# Side-chain changes in a nanobody against an AsnC family regulator

A binder for this site on an AsnC family transcriptional regulator from Rhodobacterales had to cover exposed nonpolar side chains while also satisfying the polar groups of a neighboring loop and strand. All structures and binding outcomes described here were computed rather than measured.

Target sequence: MNKTIAHPAKMDETDRRIIDALQRDGRLSNVELANRVGLSPTPCLRRVRRLEETGAITGYRAELGRAAVGLTLTVFVEITVTRHTRGNADEVEAALANVPGLVACHMVSGNADFLAEMAVADLPAYERVLTNHILTIPAVDNVRSNFALRPVRAAQPLQVAAHHID

Starting nanobody: QVQLVESGGGLVQAGGSLRLSCAASGSFSSYAKLGWYRQAPGKERELVAAIILVLDSLYYADSVKGRFTISRDNAKNTVYLQMNSLKPEDTAVYYCAALSLSDGYNYWGQGTQVTVSS

The two are predicted to dock like this:
Amino acid sequence: MNKTIAHPAKMDETDRRIIDALQRDGRLSNVELANRVGLSPTPCLRRVRRLEETGAITGYRAELGRAAVGLTLTVFVEITVTRHTRGNADEVEAALANVPGLVACHMVSGNADFLAEMAVADLPAYERVLTNHILTIPAVDNVRSNFALRPVRAAQPLQVAAHHID
Amino acid sequence: QVQLVESGGGLVQAGGSLRLSCAASGSFSSYAKLGWYRQAPGKERELVAAIILVLDSLYYADSVKGRFTISRDNAKNTVYLQMNSLKPEDTAVYYCAALSLSDGYNYWGQGTQVTVSS
């Protein structure tokens, strides 16, 4: 173990099977999980706790059907900012992190500087967020909105290879 | 299409003042933000001051706070940059820009040169 929790995951095949099972059903009891991965409950629990402590598992939460909860519009927002100092980039990142309806935001390579995913009720709701929370950021130069027409593939469990420490 | 025309640049001694003007086409209600930017030779363009029209608030870069003042005249569709206590480091081409609400793009003027001699 080094000083950082964010080391590339050093997981054996059993750890991989644990995270695969939990990604598909985060409500599995420890007994059910242990049975699925071929462990008794005590060593299974220890492995799950270690995966949580190391940051391989960052949390558990419900997945929502966006349409079912009234978030009918997904927008992928390309944002270009004025490039002059690190301070500007930090201020823009902080402002973007607090935009209502933001699902994810990444600094990206290419013509845009940031790519944001937004989930909102409808086009008027998006327009309000765009106008009041994105276009108001001082260093923002351009915004391009890419409206998701329909999902092609929902978010999937992450495919993780086992890496042997031993 | 948004048109922006800057004026008021020139040569001034250190410690002096200049007032830049930018006439914008159309109503200010069409914009989210009006800004002054500058670009010195060999440097990247930087935001100097802005009016965040939607929020009715002002932004200033740290390097110009207390020396520069941005303002507007809605009747003339004109934004101003009053530059006081000018330093040689303020030497740059100054650009007016307007961020359009309708398409999310920042539109630029042609620029006006400001030169501050020591």
């Amino acid at each position: 173990m080094n000083k950082t929790i964010a080391h590339p995951a050093k997981m054996d095949e059993t750890d991989r099977r644990i995270i695969d099972a939990l990604q598909r059903d985060g409500r599995l009891s420890n007994v059910e999980l242990a049975n699925r991965v071929g462990l008794s409950p005590t060593p299974c629990l220890r492995r799950v706790r270690r995966l949580e402590e190391t940051g391989a598992i960052t949390g558990y939460r419900a997945e929502l059907g966006r349409a079912a909860v009234g978030l009918t519009l997904t927008v992928f927002v390309e944002i270009t900012v004025t490039r002059h100092t690190r301070g500007n980039a930090d201020e823009v990142e902080a402002a973007l992190a607090n935009v209502p309806g933001l699902v994810a935001c990444h600094m990206v390579s290419g013509n845009a500087d940031f790519l944001a995913e937004m989930a909102v009720a409808d086009l008027p709701a998006y327009e309000r967020v765009l106008t009041n929370h994105i276009l108001t950021i001082p260093a923002v130069d351009n915004v391009r909105s890419n409206f998701a027409l329909r999902p092609v593939r929902a978010a999937q469990p992450l495919q993780v290879a086992a890496h042997h420490i031993d | 299409q948004v048109q922006l025309v800057e004026s008021g640049g020139g040569l001034v001694q250190a410690g002096g003042s200049l007032r830049l003007s930018c006439a914008a086409s159309g109503s200010f209600s069409s914009y989210a933000k009006l800004g002054w930017y500058r670009q010195a030779p060999g440097k990247e363009r930087e935001l100097v001051a802005a009016i965040i029209l939607v929020l009715d608030s002002l932004y200033y870069a740290d390097s110009v706070k207390g020396r520069f003042t941005i303002s507007r005249d809605n009747a003339k569709n004109t934004v101003y940059l009053q530059m006081n206590s000018l330093k040689p480091e303020d030497t740059a081409v100054y650009y007016c820009a307007a961020l359009s609400l309708s398409d999310g793009y920042n539109y630029w003027g042609q620029g006006t040169q400001v030169t501050v001699s020591s």

Numbering runs sequentially along each chain, without an antibody scheme. In the starting model, the binder's CDR1 and CDR2 loops lay over the target's Leu135 to Pro138, while CDR3 paired with the target strand from Asp141 to Val143.

Design 1. Y105Q replaced a CDR3 tyrosine that rested against the target's Asn142. Predicted affinity improved over the starting design, and the change was kept. Glutamine preserved that contact and added a hydrogen bond to the backbone of target Val143. A flexible amide probably suited this polar strand better than an aromatic ring.

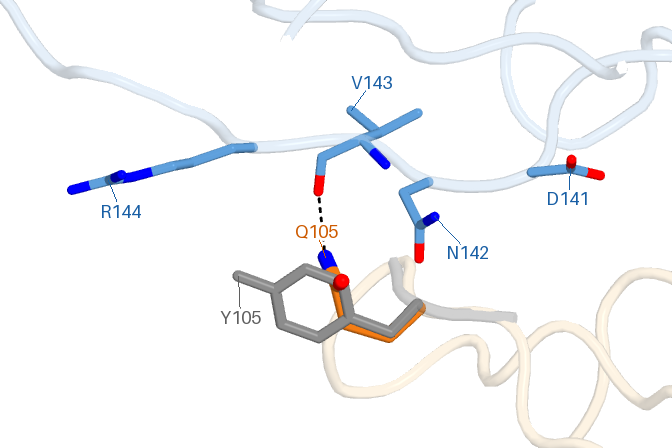
Y105Q beside target Asp141, Asn142, Val143 and Arg144, with the old side chain gray, the new one orange and target residues blue. These views use one predicted model apiece and draw its polar contacts as dashes; the text goes by what most predictions agree on, which may be fewer bonds.

Design 2. G104H gave a side chain to a CDR3 glycine whose backbone hydrogen-bonded to that of target Val143. After this change, the binder was predicted to hold the target more tightly than the best design so far, and G104H was carried forward with Y105Q. Histidine kept the backbone bond and reached target Leu130, Leu135 and Val143. The added contact apparently outweighed the loss of binder Tyr37's hydrogen bond to target Asp141 and binder Leu101's contact with target Thr131.

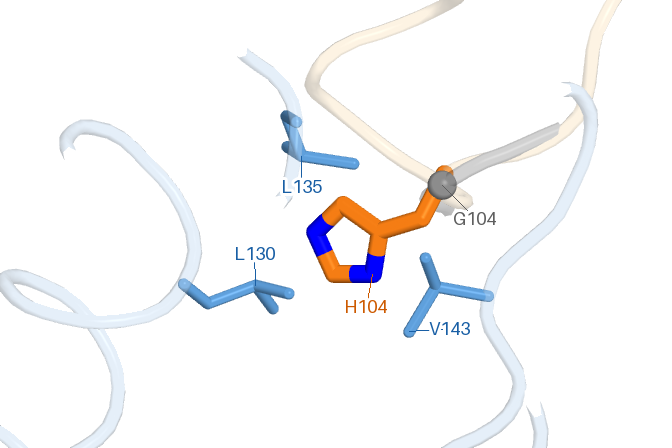
G104H beside target Leu130, Leu135 and Val143.

Design 3. N106Y replaced a CDR3 asparagine that lay against target Asp141, hydrogen-bonded to it through both backbone and side chain, and also bonded to target Asn142. The variant's computed affinity was far lower than that of the best design so far. No reliable bound arrangement emerged, but a bulky ring plausibly could not reproduce the short amide's bonding geometry.

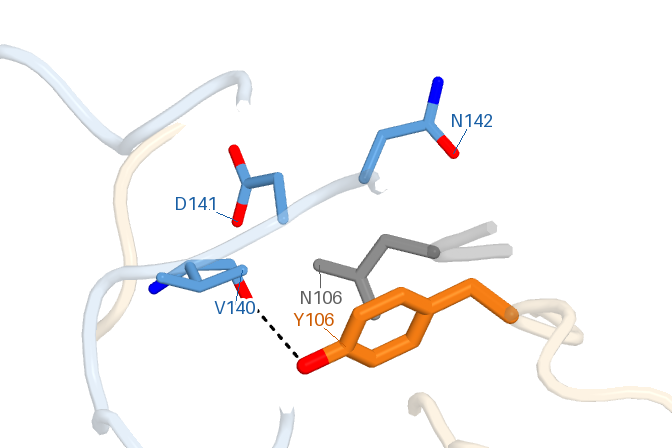
N106Y beside target Val140, Asp141 and Asn142.

Design 4. K33Y changed the CDR1 lysine that touched target Pro138 and hydrogen-bonded to the target backbone at Ile137, Pro138 and Val140. Modelled engagement was greatly reduced relative to the best design so far, and the binder could not be placed with confidence. Lysine's ammonium group can serve several carbonyl oxygens at once, a role that a tyrosine hydroxyl probably could not fill.

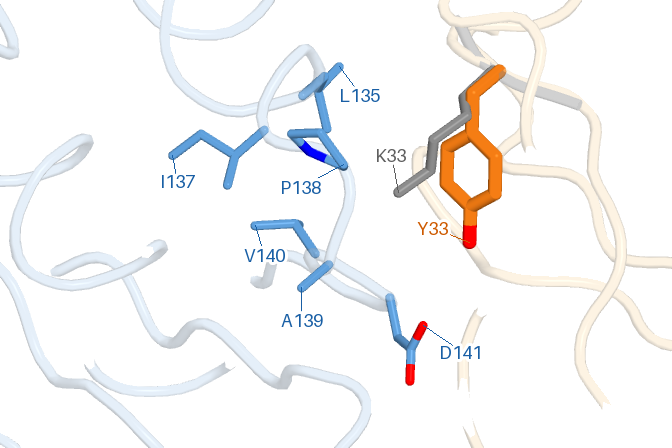
K33Y laid onto the earlier design's pose, near target Leu135 and Ile137 through Asp141.

Design 5. A32Y enlarged a CDR1 alanine that sat against target Leu135. Compared with the best design so far, its predicted binding was judged far worse. Tyrosine touched both Leu135 and Thr131 on the target, but binder Val54 lost target Thr131 and binder His104 lost target Leu130. The ring seemed to gain its contact by displacing its neighbors.

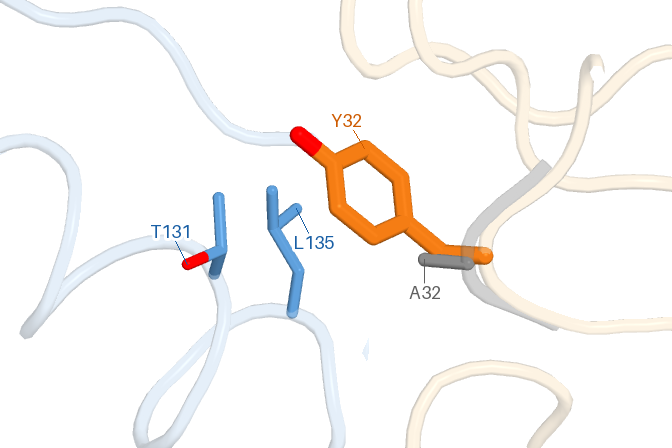
A32Y beside target Thr131 and Leu135.

Design 6. I52Y replaced the CDR2 isoleucine lying across target Thr136 and Pro138. Predicted affinity fell sharply versus the best design so far. The complex was too uncertain to show new contacts, though the longer, rigid ring may not have fitted where a compact aliphatic group had.

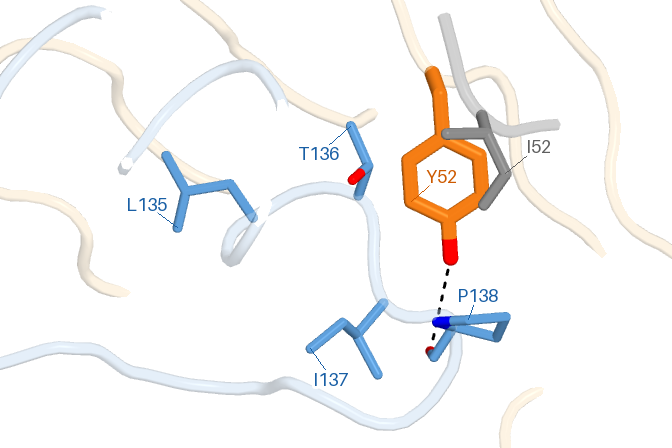
I52Y beside target Leu135, Thr136, Ile137 and Pro138.

Design 7. L99Y changed a CDR3 leucine in contact with target Leu135. Afterward, the binder was expected to hold the target much more loosely than the best design so far. No trustworthy binding geometry was found. Tyrosine's bulk and hydroxyl may have disrupted a close nonpolar fit between the leucines.

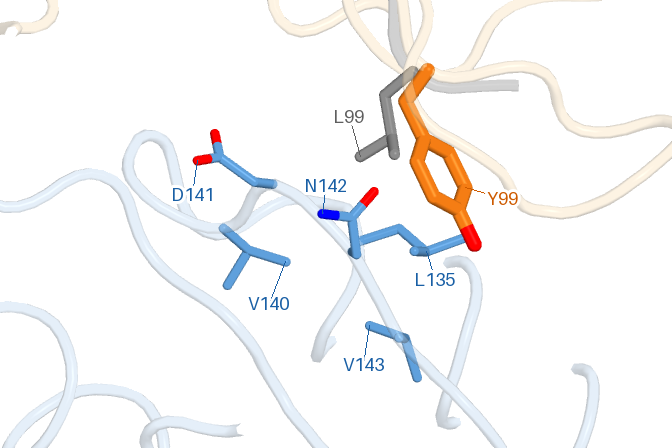
L99Y laid onto the earlier design's pose, near target Leu135 and Val140 through Val143.

Design 8. H104L put an aliphatic side chain in place of the CDR3 histidine touching target Leu130, Leu135 and Val143. Computed affinity was lower than that of the best design so far. Leucine kept the same partners and the backbone bond, so the contacts did not explain the decline. Histidine's polarity or shape may have mattered.

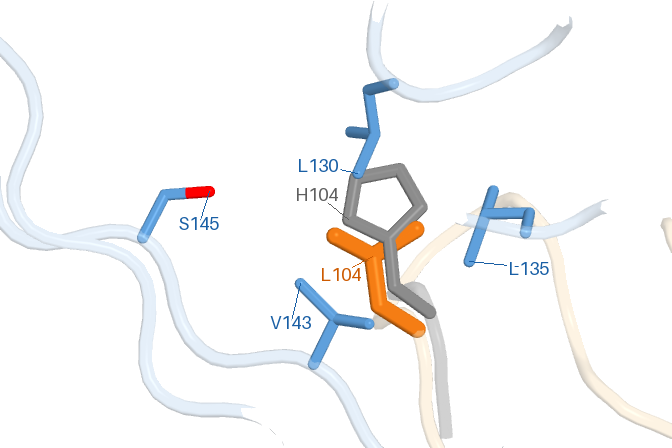
H104L beside target Leu130, Leu135, Val143 and Ser145.

Design 9. D103G removed the side chain of a CDR3 aspartate that only grazed target Val143. Modelled engagement was reduced relative to the best design so far. Glycine remained just as peripheral, and binder Tyr37 regained its hydrogen bond to target Asp141. However, binder Gln105 and Asn106 lost their bonds to target Val143 and Asn142, respectively. Glycine's flexibility may have loosened the segment that paired with the strand.

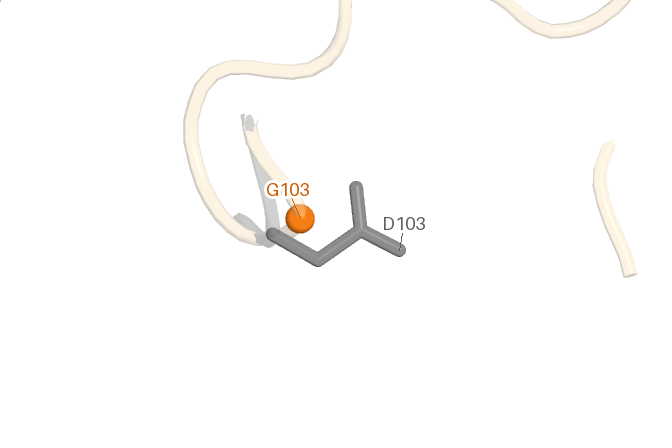
D103G, with no target residue near enough to be drawn.

Design 10. H104F swapped the CDR3 histidine against target Leu130, Leu135 and Val143 for a nonpolar ring. Set against the best design so far, its predicted binding was judged worse. Phenylalanine preserved all those contacts and the backbone bond. As with leucine, greater hydrophobicity seemed unhelpful despite the nonpolar partners, and an aromatic ring alone was apparently not enough.

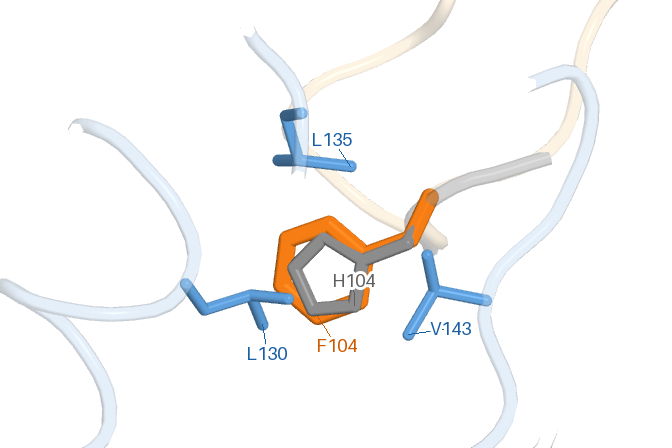
H104F beside target Leu130, Leu135 and Val143.

Design 11. H104S placed a small polar residue at the same position, where histidine touched target Leu130, Leu135 and Val143. Predicted affinity stayed near that of the best design so far, and histidine remained. Serine lost Leu130 but kept the other contacts and the backbone bond. Taken together, the variants suggested that this position favored having a side chain, preferably a polar one, and that reaching Leu130 was optional.

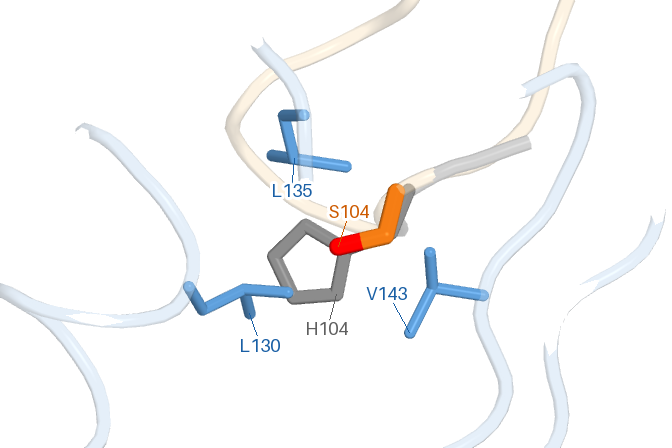
H104S beside target Leu130, Leu135 and Val143.

Design 12. A32Q replaced the CDR1 alanine next to target Leu135 with a longer, flexible amide. The binder was then predicted to hold on much more loosely than the best design so far. Glutamine still met Leu135, but binder Ile52 lost target Pro138 and binder Val54 lost target Thr136. Since tyrosine had also disturbed neighboring contacts, limited room was the likely common cause.

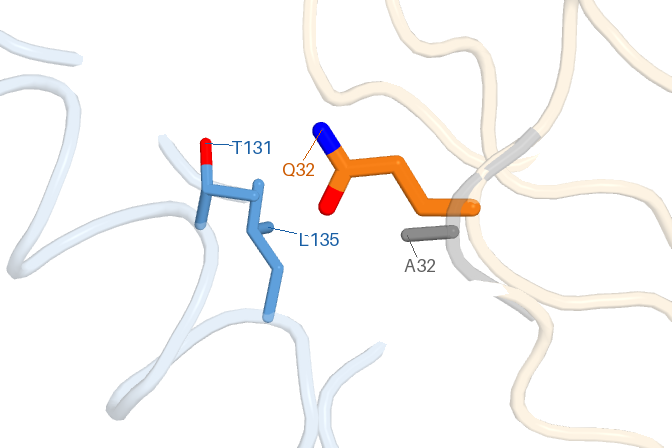
A32Q beside target Thr131 and Leu135.

Design 13. L99G removed the CDR3 side chain that leaned on target Leu135. Computed affinity was far below that of the best design so far. Glycine made no consistent contact with the target, and binder Lys33 no longer nestled against target Pro138. With both glycine and tyrosine disfavored, the position appeared to need a medium-sized nonpolar group.

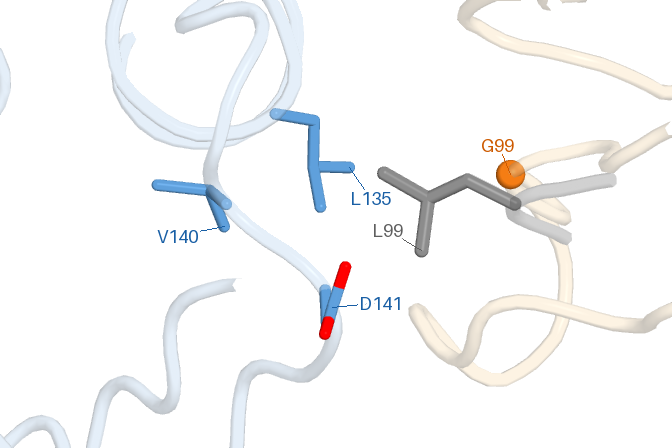
L99G beside target Leu135, Val140 and Asp141.

Design 14. I52E introduced a negative charge where the CDR2 isoleucine covered target Thr136 and Pro138. Modelled engagement dropped steeply relative to the best design so far, and the binder's placement was left unresolved. Burying a carboxylate against proline would probably be costly. Like the tyrosine variant, this pointed to a need for a compact hydrocarbon side chain.

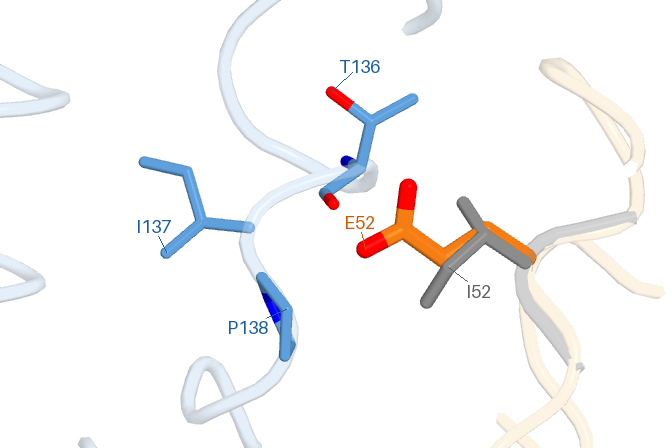
I52E laid onto the earlier design's pose, near target Thr136, Ile137 and Pro138.

Design 15. L55E put glutamate in place of a CDR2 leucine touching target Thr136. Its predicted binding was judged about equivalent to that of the best design so far, and the change was not adopted. Glutamate still touched Thr136, perhaps through its methylene groups while its charge stayed in water.

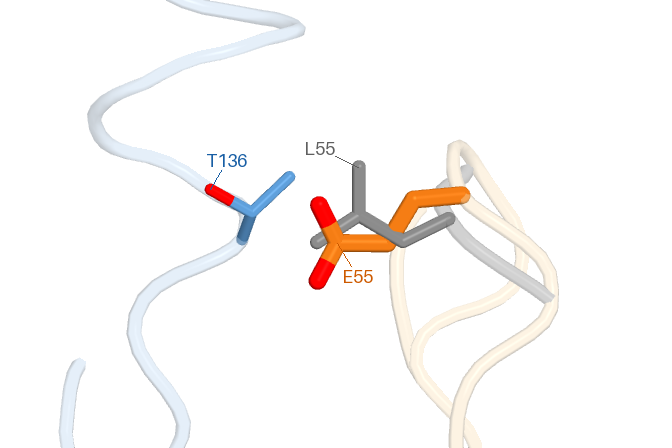
L55E beside target Thr136.

The best design overall carried Y105Q/G104H. It was predicted to bind far better than the starting nanobody, and its interface was modelled with confidence.

Final sequence: QVQLVESGGGLVQAGGSLRLSCAASGSFSSYAKLGWYRQAPGKERELVAAIILVLDSLYYADSVKGRFTISRDNAKNTVYLQMNSLKPEDTAVYYCAALSLSDHQNYWGQGTQVTVSS

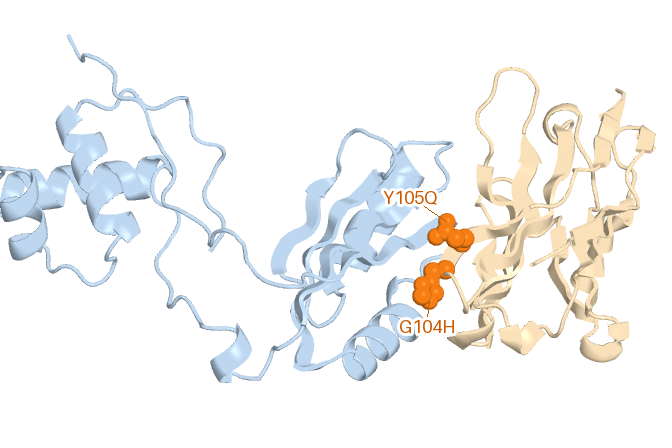
The final complex, with the target pale blue, the binder pale orange and the Y105Q/G104H side chains as orange spheres.

The predictions favored a binder that hydrogen-bonded to the target's loop and strand while fitting closely around its Leu135 and Pro138. The binder's polar anchors were Lys33 against the loop backbone and the amides Gln105 and Asn106 along the strand. Its nonpolar fit relied on a small Ala32 and medium-sized aliphatic side chains at Ile52 and Leu99. Binder position 104 did best with histidine or serine, and position 55 accepted leucine or glutamate.

The predictions argued against larger residues at binder position 32, tyrosine at 33, 52, 99 or 106, a negative charge at 52, and leucine or phenylalanine at 104. Glycine was disfavored at 99 and 104, and even at 103, where the original aspartate hardly reached the target.